# Shaping a minibinder against phosphoribosyl-ATP pyrophosphatase

The target was an archaeal phosphoribosyl-ATP pyrophosphatase.

Target sequence: MSGDGHDGDEVLDELFEVIESRKEELPDGSYTASLFTHEKGENAVLEKLGEETTELLLAAKDDDDEELAHEAADIVYHLLVLLSMKDMELADLRAELRKRR

Starting binder sequence: MKRRERRKIKIDLTKELGGARITAYIYLRISKQDESYTVLMGILLTIEHEGKLSIGLQLFEIKFKNSEELREFLEFILEVAERNFDKVEIDR

Predicted structure:
Amino acid sequence: MSGDGHDGDEVLDELFEVIESRKEELPDGSYTASLFTHEKGENAVLEKLGEETTELLLAAKDDDDEELAHEAADIVYHLLVLLSMKDMELADLRAELRKRR
Amino acid sequence: MKRRERRKIKIDLTKELGGARITAYIYLRISKQDESYTVLMGILLTIEHEGKLSIGLQLFEIKFKNSEELREFLEFILEVAERNFDKVEIDR
């Protein structure tokens, strides 16, 4: 059960759980599920990360804050998908982030 | 104070060559400042061969003194794209 904690922490846990659910269930019409069954394998996600990173960098140089936030969210989403593809846990990411504190 | 609107263009280029798939994504953001133009350009190049993915990313900031120089640059980009790739898609 998700707690009533900080909004940012809860959304990442909830998003990762959705991603894991789509990986397991592979529902029709799900974009997330399509990434897990893609003919290119994980390369599809790596390409998406490349595209979103390019757009984020351009948005930052252009001072387009709205697009910057949009691309940052897409990057976070696809990073979580990649972690799931590698059978990693969100806890693994948190452990690395804690080292930078 | 609003300066002017930014023009955003994405060009998707695809080529199949020797069993490899080559994709180039060119992102352009064009803004006008007085009589000059600034182009922020991102190029994402991917090459996939036998399941192995290679990725290259390059960013450019280029300033043109006037619209004629900008046009010459854009025409050059499109000419190179059309001469060297099997499919060229432009999203404005």
């Amino acid at each position: 059960m998700s707690g009533d904690g900080h909004d940012g922490d809860e959304v990442l846990d909830e998003l990762f759980e959705v991603i894991e659910s789509r990986k397991e269930e592979l529902p029709d019409g799900s974009y997330t599920a399509s990434l897990f069954t893609h003919e290119k394998g994980e390369n599809a996600v790596l390409e998406k990360l490349g595209e979103e990173t390019t757009e984020l960098l351009l948005a930052a140089k252009d001072d387009d804050d709205e697009e910057l936030a949009h691309e940052a969210a897409d990057i976070v989403y696809h990073l979580l998908v990649l972690l799931s593809m590698k059978d990693m846990e969100l806890a693994d990411l948190r452990a690395e982030l804690r080292k930078r504190r | 104070m609003k300066r002017r609107e930014r023009r955003k263009i994405k060009i998707d280029l695809t080529k199949e060559l020797g069993g490899a798939r080559i994709t180039a994504y060119i992102y352009l953001r064009i803004s006008k400042q007085d009589e000059s133009y600034t182009v922020l350009m991102g190029i994402l190049l991917t090459i996939e061969h036998e399941g192995k993915l290679s990725i290259g990313l390059q960013l450019f900031e280029i300033k043109f003194k006037n619209s004629e120089e900008l046009r010459e640059f854009l025409e050059f980009i499109l000419e190179v794209a059309e001469r060297n790739f099997d499919k060229v898609e432009i999203d404005r």

Every structure here was a computed model of target and binder, and every binding outcome a prediction rather than a measurement.

## The binder's central strands

In step 1, the binder variant L40M, L44D, I55M had a greatly weakened predicted interaction with the target. Strand 3 had rested L40 against target K61 and D62, and L44 against target G50 and E51, while I55 on strand 4 grazed target L46. The variant could not be placed reliably. An aspartate beside target E51 was plausibly repelled, although no mutation was tested alone. The starting design remained the current lead.

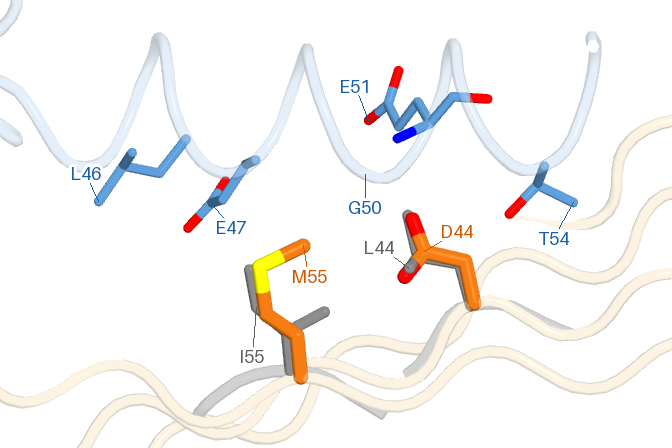
L44D and I55M near target L46, E47, G50, E51 and T54, with old side chains gray, new ones orange and target residues blue. Here and below, any dashes link polar atoms that lie close in one sampled model; some don't hold up in repeat predictions, and the text doesn't count them.

Once Y27H and L57H were introduced in step 2, the modelled interaction weakened. Binder Y27, on strand 2, had hydrogen-bonded to target E51 and lain across T54, E55 and L58. Binder L57, on strand 4, had also met target T54. Histidines may have covered this patch poorly, but the model settled on no dependable arrangement. Neither was kept.

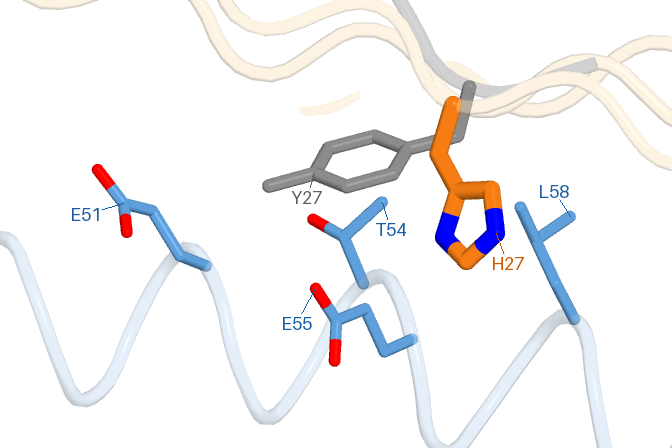
Y27H beside target E51, T54, E55 and L58.

## The charged ends of strand 2

As a result of R21E, S31V and T46N in step 3, predicted affinity was gained, and this variant became the current lead. Binder R21 had sat near the like charge of target K40, whereas E21 formed a salt bridge with it, a likely but unisolated source of the gain. Binder V31 only brushed target D62. On strand 3, N46 lost threonine's hydrogen bond to target E47, and binder Y27 lost its bond to target E51.

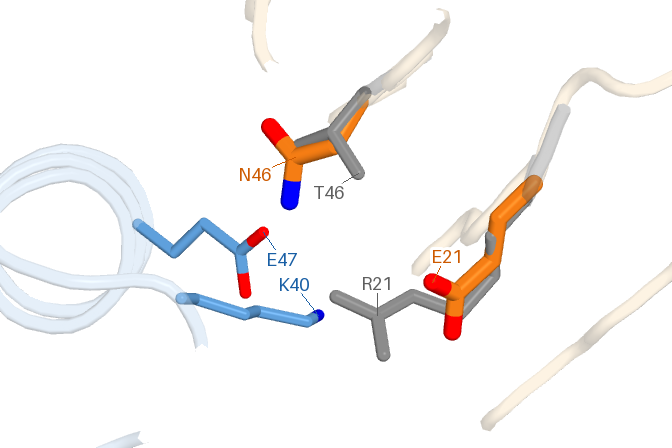
R21E and T46N beside target K40 and E47.

Step 4 put E21L and R29F in the binder, which was predicted to be far poorer than the current lead. Binder E21 had paired with target K40, and binder R29 with target D62 and D64. Hydrophobic side chains cannot form these salt bridges, which may explain why no reliable complex emerged. Both mutations were dropped.

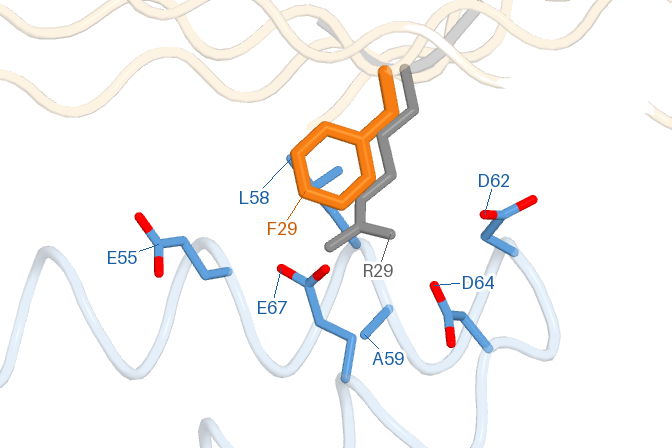
R29F among target E55, L58, A59, D62, D64 and E67.

## The sheet over the acidic helix

In the K8W, L44V, N46H variant of step 5, the computed interaction was greatly weakened, so the lead stood. On strand 1, K8 had formed salt bridges with target D64 and E67, which tryptophan cannot do. Valine offered less reach toward target G50 and E51, while binder N46 had only skimmed target E47. Without a trustworthy placement, the cause stayed uncertain.

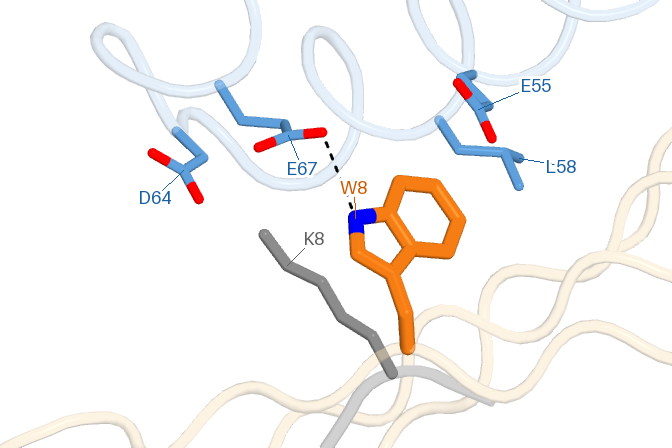
K8W near target E55, L58, D64 and E67.

Once Y25M, Y27R and N46Y were introduced in step 6, the predicted interaction weakened sharply, and all were discarded. The strand 2 tyrosines had together covered target E51, T54, E55 and L58. Arginine might seem suited to those glutamates, yet the variant found no convincing position, perhaps because it lacked the broad rings there.

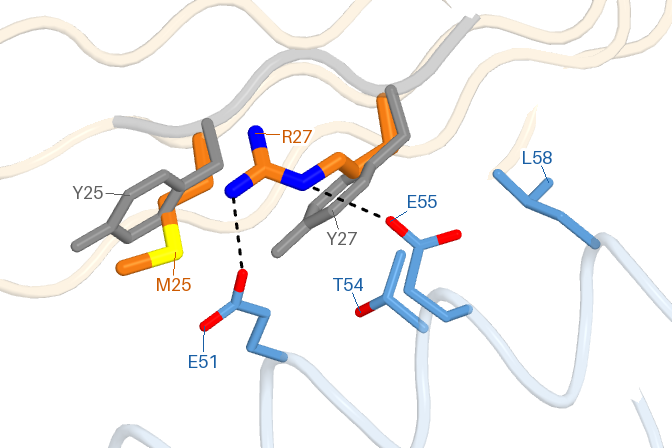
Y27R and Y25M facing target E51, T54, E55 and L58.

With Y25V, Y27L and L40Y in step 7, predicted affinity was lost, and the lead was unchanged. Binder V25 no longer held target E51, and binder L27 kept target T54 and E55 but released L58, as did binder L59. Binder Y40 met target K61 and D62 just as leucine had, so the shortened strand 2 side chains were the likelier cause.

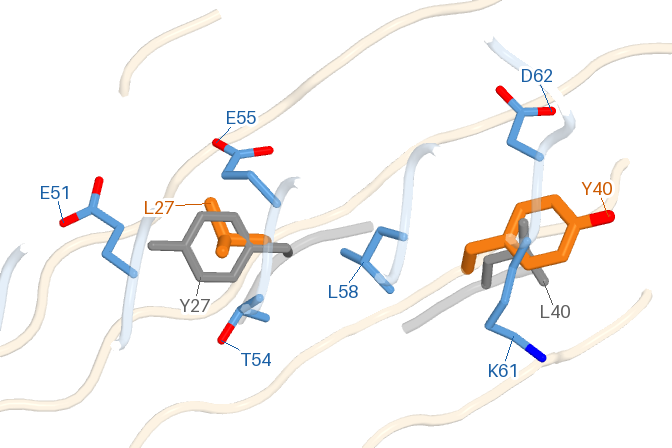
Y27L and L40Y with target E51, T54, E55, L58, K61 and D62.

## Around target D62

R6H, R29Y and V31P in step 8 gave a binder expected to be poorer than the current lead, and were not retained. Both arginines had formed salt bridges with target D62. Binder H6 merely grazed it, while Y29 still leaned on target L58 and D62 without a charge. Binder R4 also lost its bonds to target D62. Weaker charge pairing probably contributed, and proline may have disturbed strand 2.

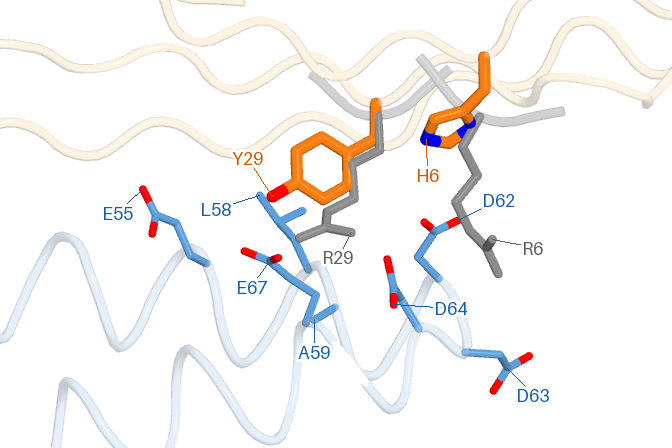
R29Y and R6H near target L58, A59, D62, D63, D64 and E67.

## Strands 3 and 4

In the L44F, I55M, L57I variant of step 9, the modelled interaction was strengthened, making it the current lead. Binder F44 spanned target E47, G50 and E51, binder M55 settled against target L46, and binder I57 reached target T53 as well as T54. Glycine has no side chain, so target G50 plausibly left room for a ring. Binder Y25 also gained a hydrogen bond to target E47, and Y27 regained its bond to target E51. The credit belonged to the combination.

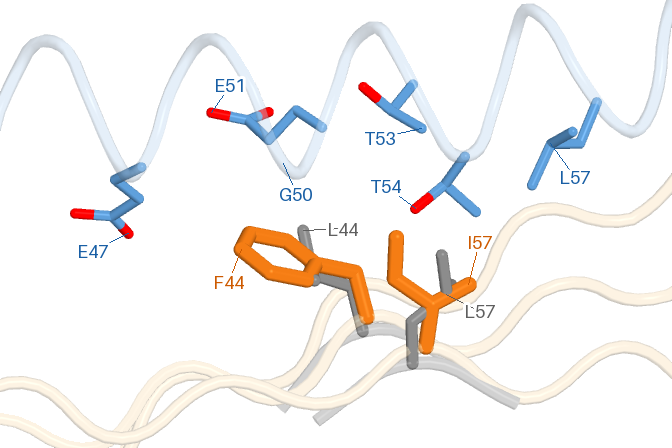
L44F and L57I against target E47, G50, E51, T53, T54 and L57.

Once V31Y, L40Q and G51N were introduced in step 10, the predicted interaction weakened greatly, and the set was rejected. Binder V31 had brushed target D62, L40 had lain against target K61 and D62, and the loop backbone at G51 had hydrogen-bonded to target N43. Crowding, added polarity or a reshaped loop could each have mattered, but the variant's placement was too uncertain to tell.

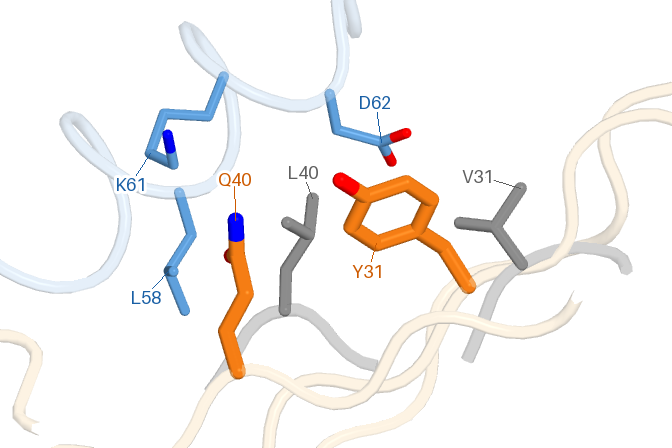
L40Q and V31Y, overlaid on the earlier design's pose, near target L58, K61 and D62.

As a result of E21D, E48K and L59V in step 11, much predicted affinity was lost, and the lead held. The shorter binder D21 no longer paired with target K40, and K48 gave up glutamate's hydrogen bond to target N43. Binder V59 still touched target L57 and L58 and added K61, which pointed toward the lost polar contacts as the cause.

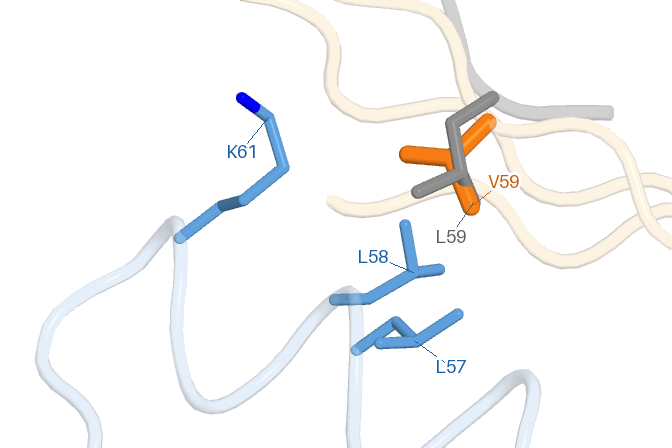
L59V beside target L57, L58 and K61.

## The N-terminal region and its neighbours

Step 12 placed K10R and Y27N in the binder, which was computed to be far poorer than the current lead. On strand 1, R10 kept the salt bridge to target E51 and added one to E55. Binder N27, however, lost hold of target E51 and T54. Extra charge pairing apparently could not make up for the tyrosine, and neither mutation was kept.

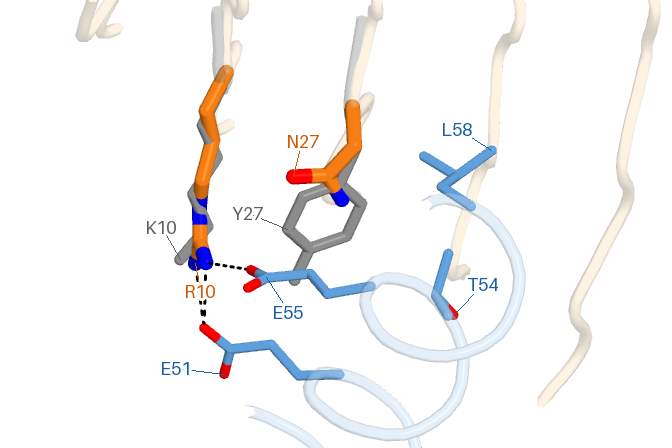
Y27N and K10R with target E51, T54, E55 and L58.

In the R4K, D91Y variant of step 13, the predicted interaction was strengthened, and it became the current lead. In the binder's N-terminal loop, K4 kept the salt bridge to target D62 and added a hydrogen bond to its backbone, while R6 came to rest against target D64. Position 91, on strand 5, made no lasting target contact before or after, so the contacts left any contribution from it unexplained.

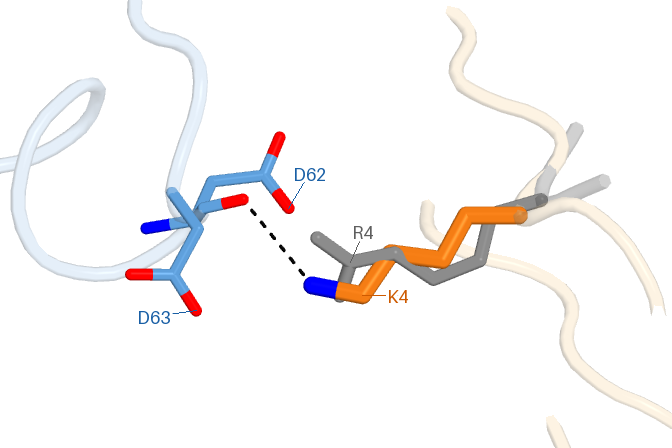
R4K beside target D62 and D63.

## The middle of strand 2

Once Y27L, I47V and F73L were introduced in step 14, the modelled interaction weakened greatly, and none was adopted. Binder L27 retained target T54 and E55 but lost L58 and the hydrogen bond to E51. Binder positions 47, on strand 3, and 73, in the helix, did not engage the target, though they might have affected the fold.

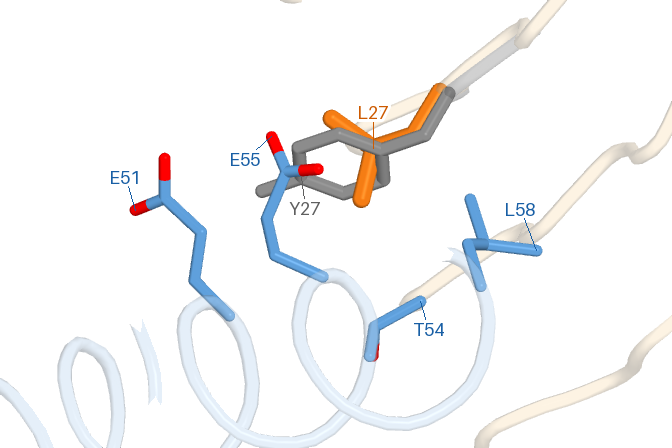
Y27L facing target E51, T54, E55 and L58.

With Y25V, Y27L and E79Q in step 15, a great deal of predicted affinity was lost, leaving the lead in place. Binder V25 only grazed target E51, and helix position 79 stayed out of contact. Binder L27 still covered target T54, E55 and L58, suggesting that the missing tyrosine hydrogen bonds to target E47 and E51 mattered too.

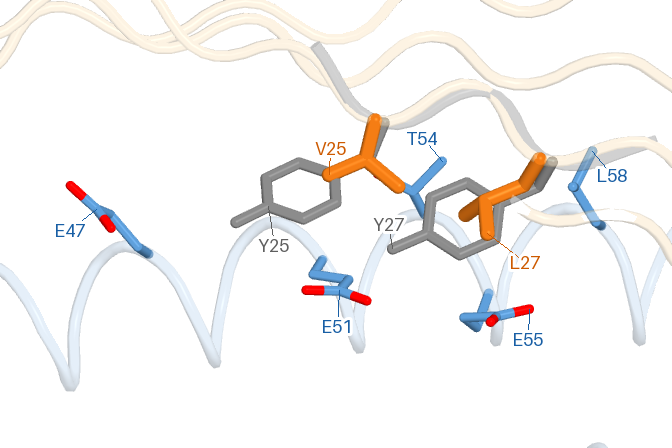
Y27L and Y25V with target E47, E51, T54, E55 and L58.

Y27L and N46S in step 16 made a binder expected to be far poorer than the current lead, and were set aside. Binder S46 gained a hydrogen bond to target E47, but Y25 lost its own, and L27 let go of target E51 and L58. Leucine, with neither ring nor hydroxyl, again appeared an inadequate substitute.

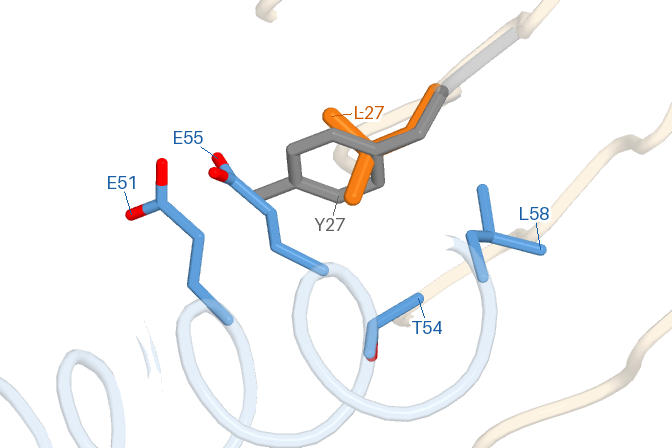
Y27L near target E51, T54, E55 and L58.

In the R3P, Y25V variant of step 17, the computed interaction was greatly weakened, and the lead stood. Loop position 3 had no stable target contact in either form, making Y25V the likelier cause. Valine lost target E47 and scarcely reached E51, while binder K10 and Y27 also lost their bonds to target E51. Binder Y25 may therefore have supported its neighbours' contacts.

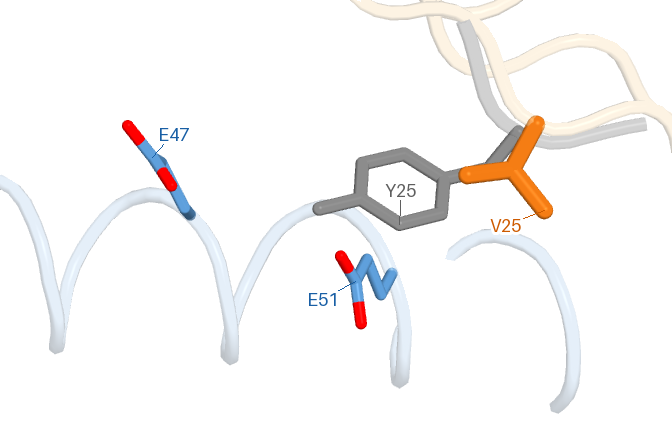
Y25V beside target E47 and E51.

Once Y25V, N46R and F60Y were introduced in step 18, the predicted interaction weakened sharply, and the set was dropped. Binder R46 formed a salt bridge with target E47, and position 60 on strand 4 stayed out of contact. Binder V25 lost target E47, and K10 and Y27 again lost their bonds to target E51. The new bridge apparently could not replace that network.

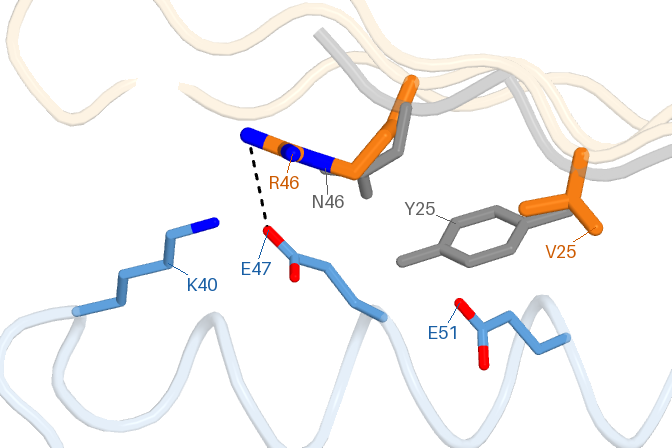
N46R and Y25V near target K40, E47 and E51.

## The whole interface

The best design came from step 13 and was predicted to bind far better than the start, with a confidently modelled interface. It carried R4K, R21E, S31V, L44F, T46N, I55M, L57I and D91Y.

Final binder sequence: MKRKERRKIKIDLTKELGGAEITAYIYLRIVKQDESYTVLMGIFLNIEHEGKLSMGIQLFEIKFKNSEELREFLEFILEVAERNFDKVEIYR

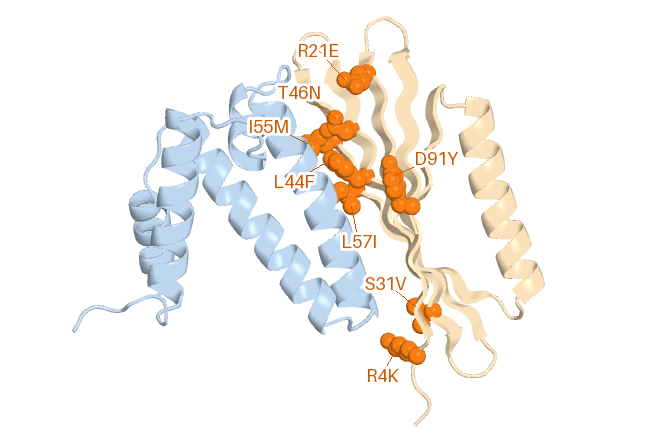
The final complex, with the target pale blue, the binder pale orange and side chains that differ from the start as orange spheres.

The predictions favored positive side chains at binder positions 4, 6, 8 and 29, opposite target D62, D64 and E67, and at position 10, opposite target E51. At the other end, they favored glutamates at binder positions 21 and 48, reaching target K40 and N43, with glycine retained in the loop at 51.

In the centre, they favored tyrosines at binder positions 25 and 27, combining broad rings with hydrogen bonds to target E47 and E51. Beside these, they favored a hydrophobic surface of binder L40, F44, L53, M55, I57 and L59, with the phenylalanine over target G50.

Because mutations came in groups, the lessons for single positions remained inferences. The predictions argued against replacing either tyrosine, even alongside a new salt bridge, against stripping charge from the ends of the interface, and against putting polar side chains into the hydrophobic surface.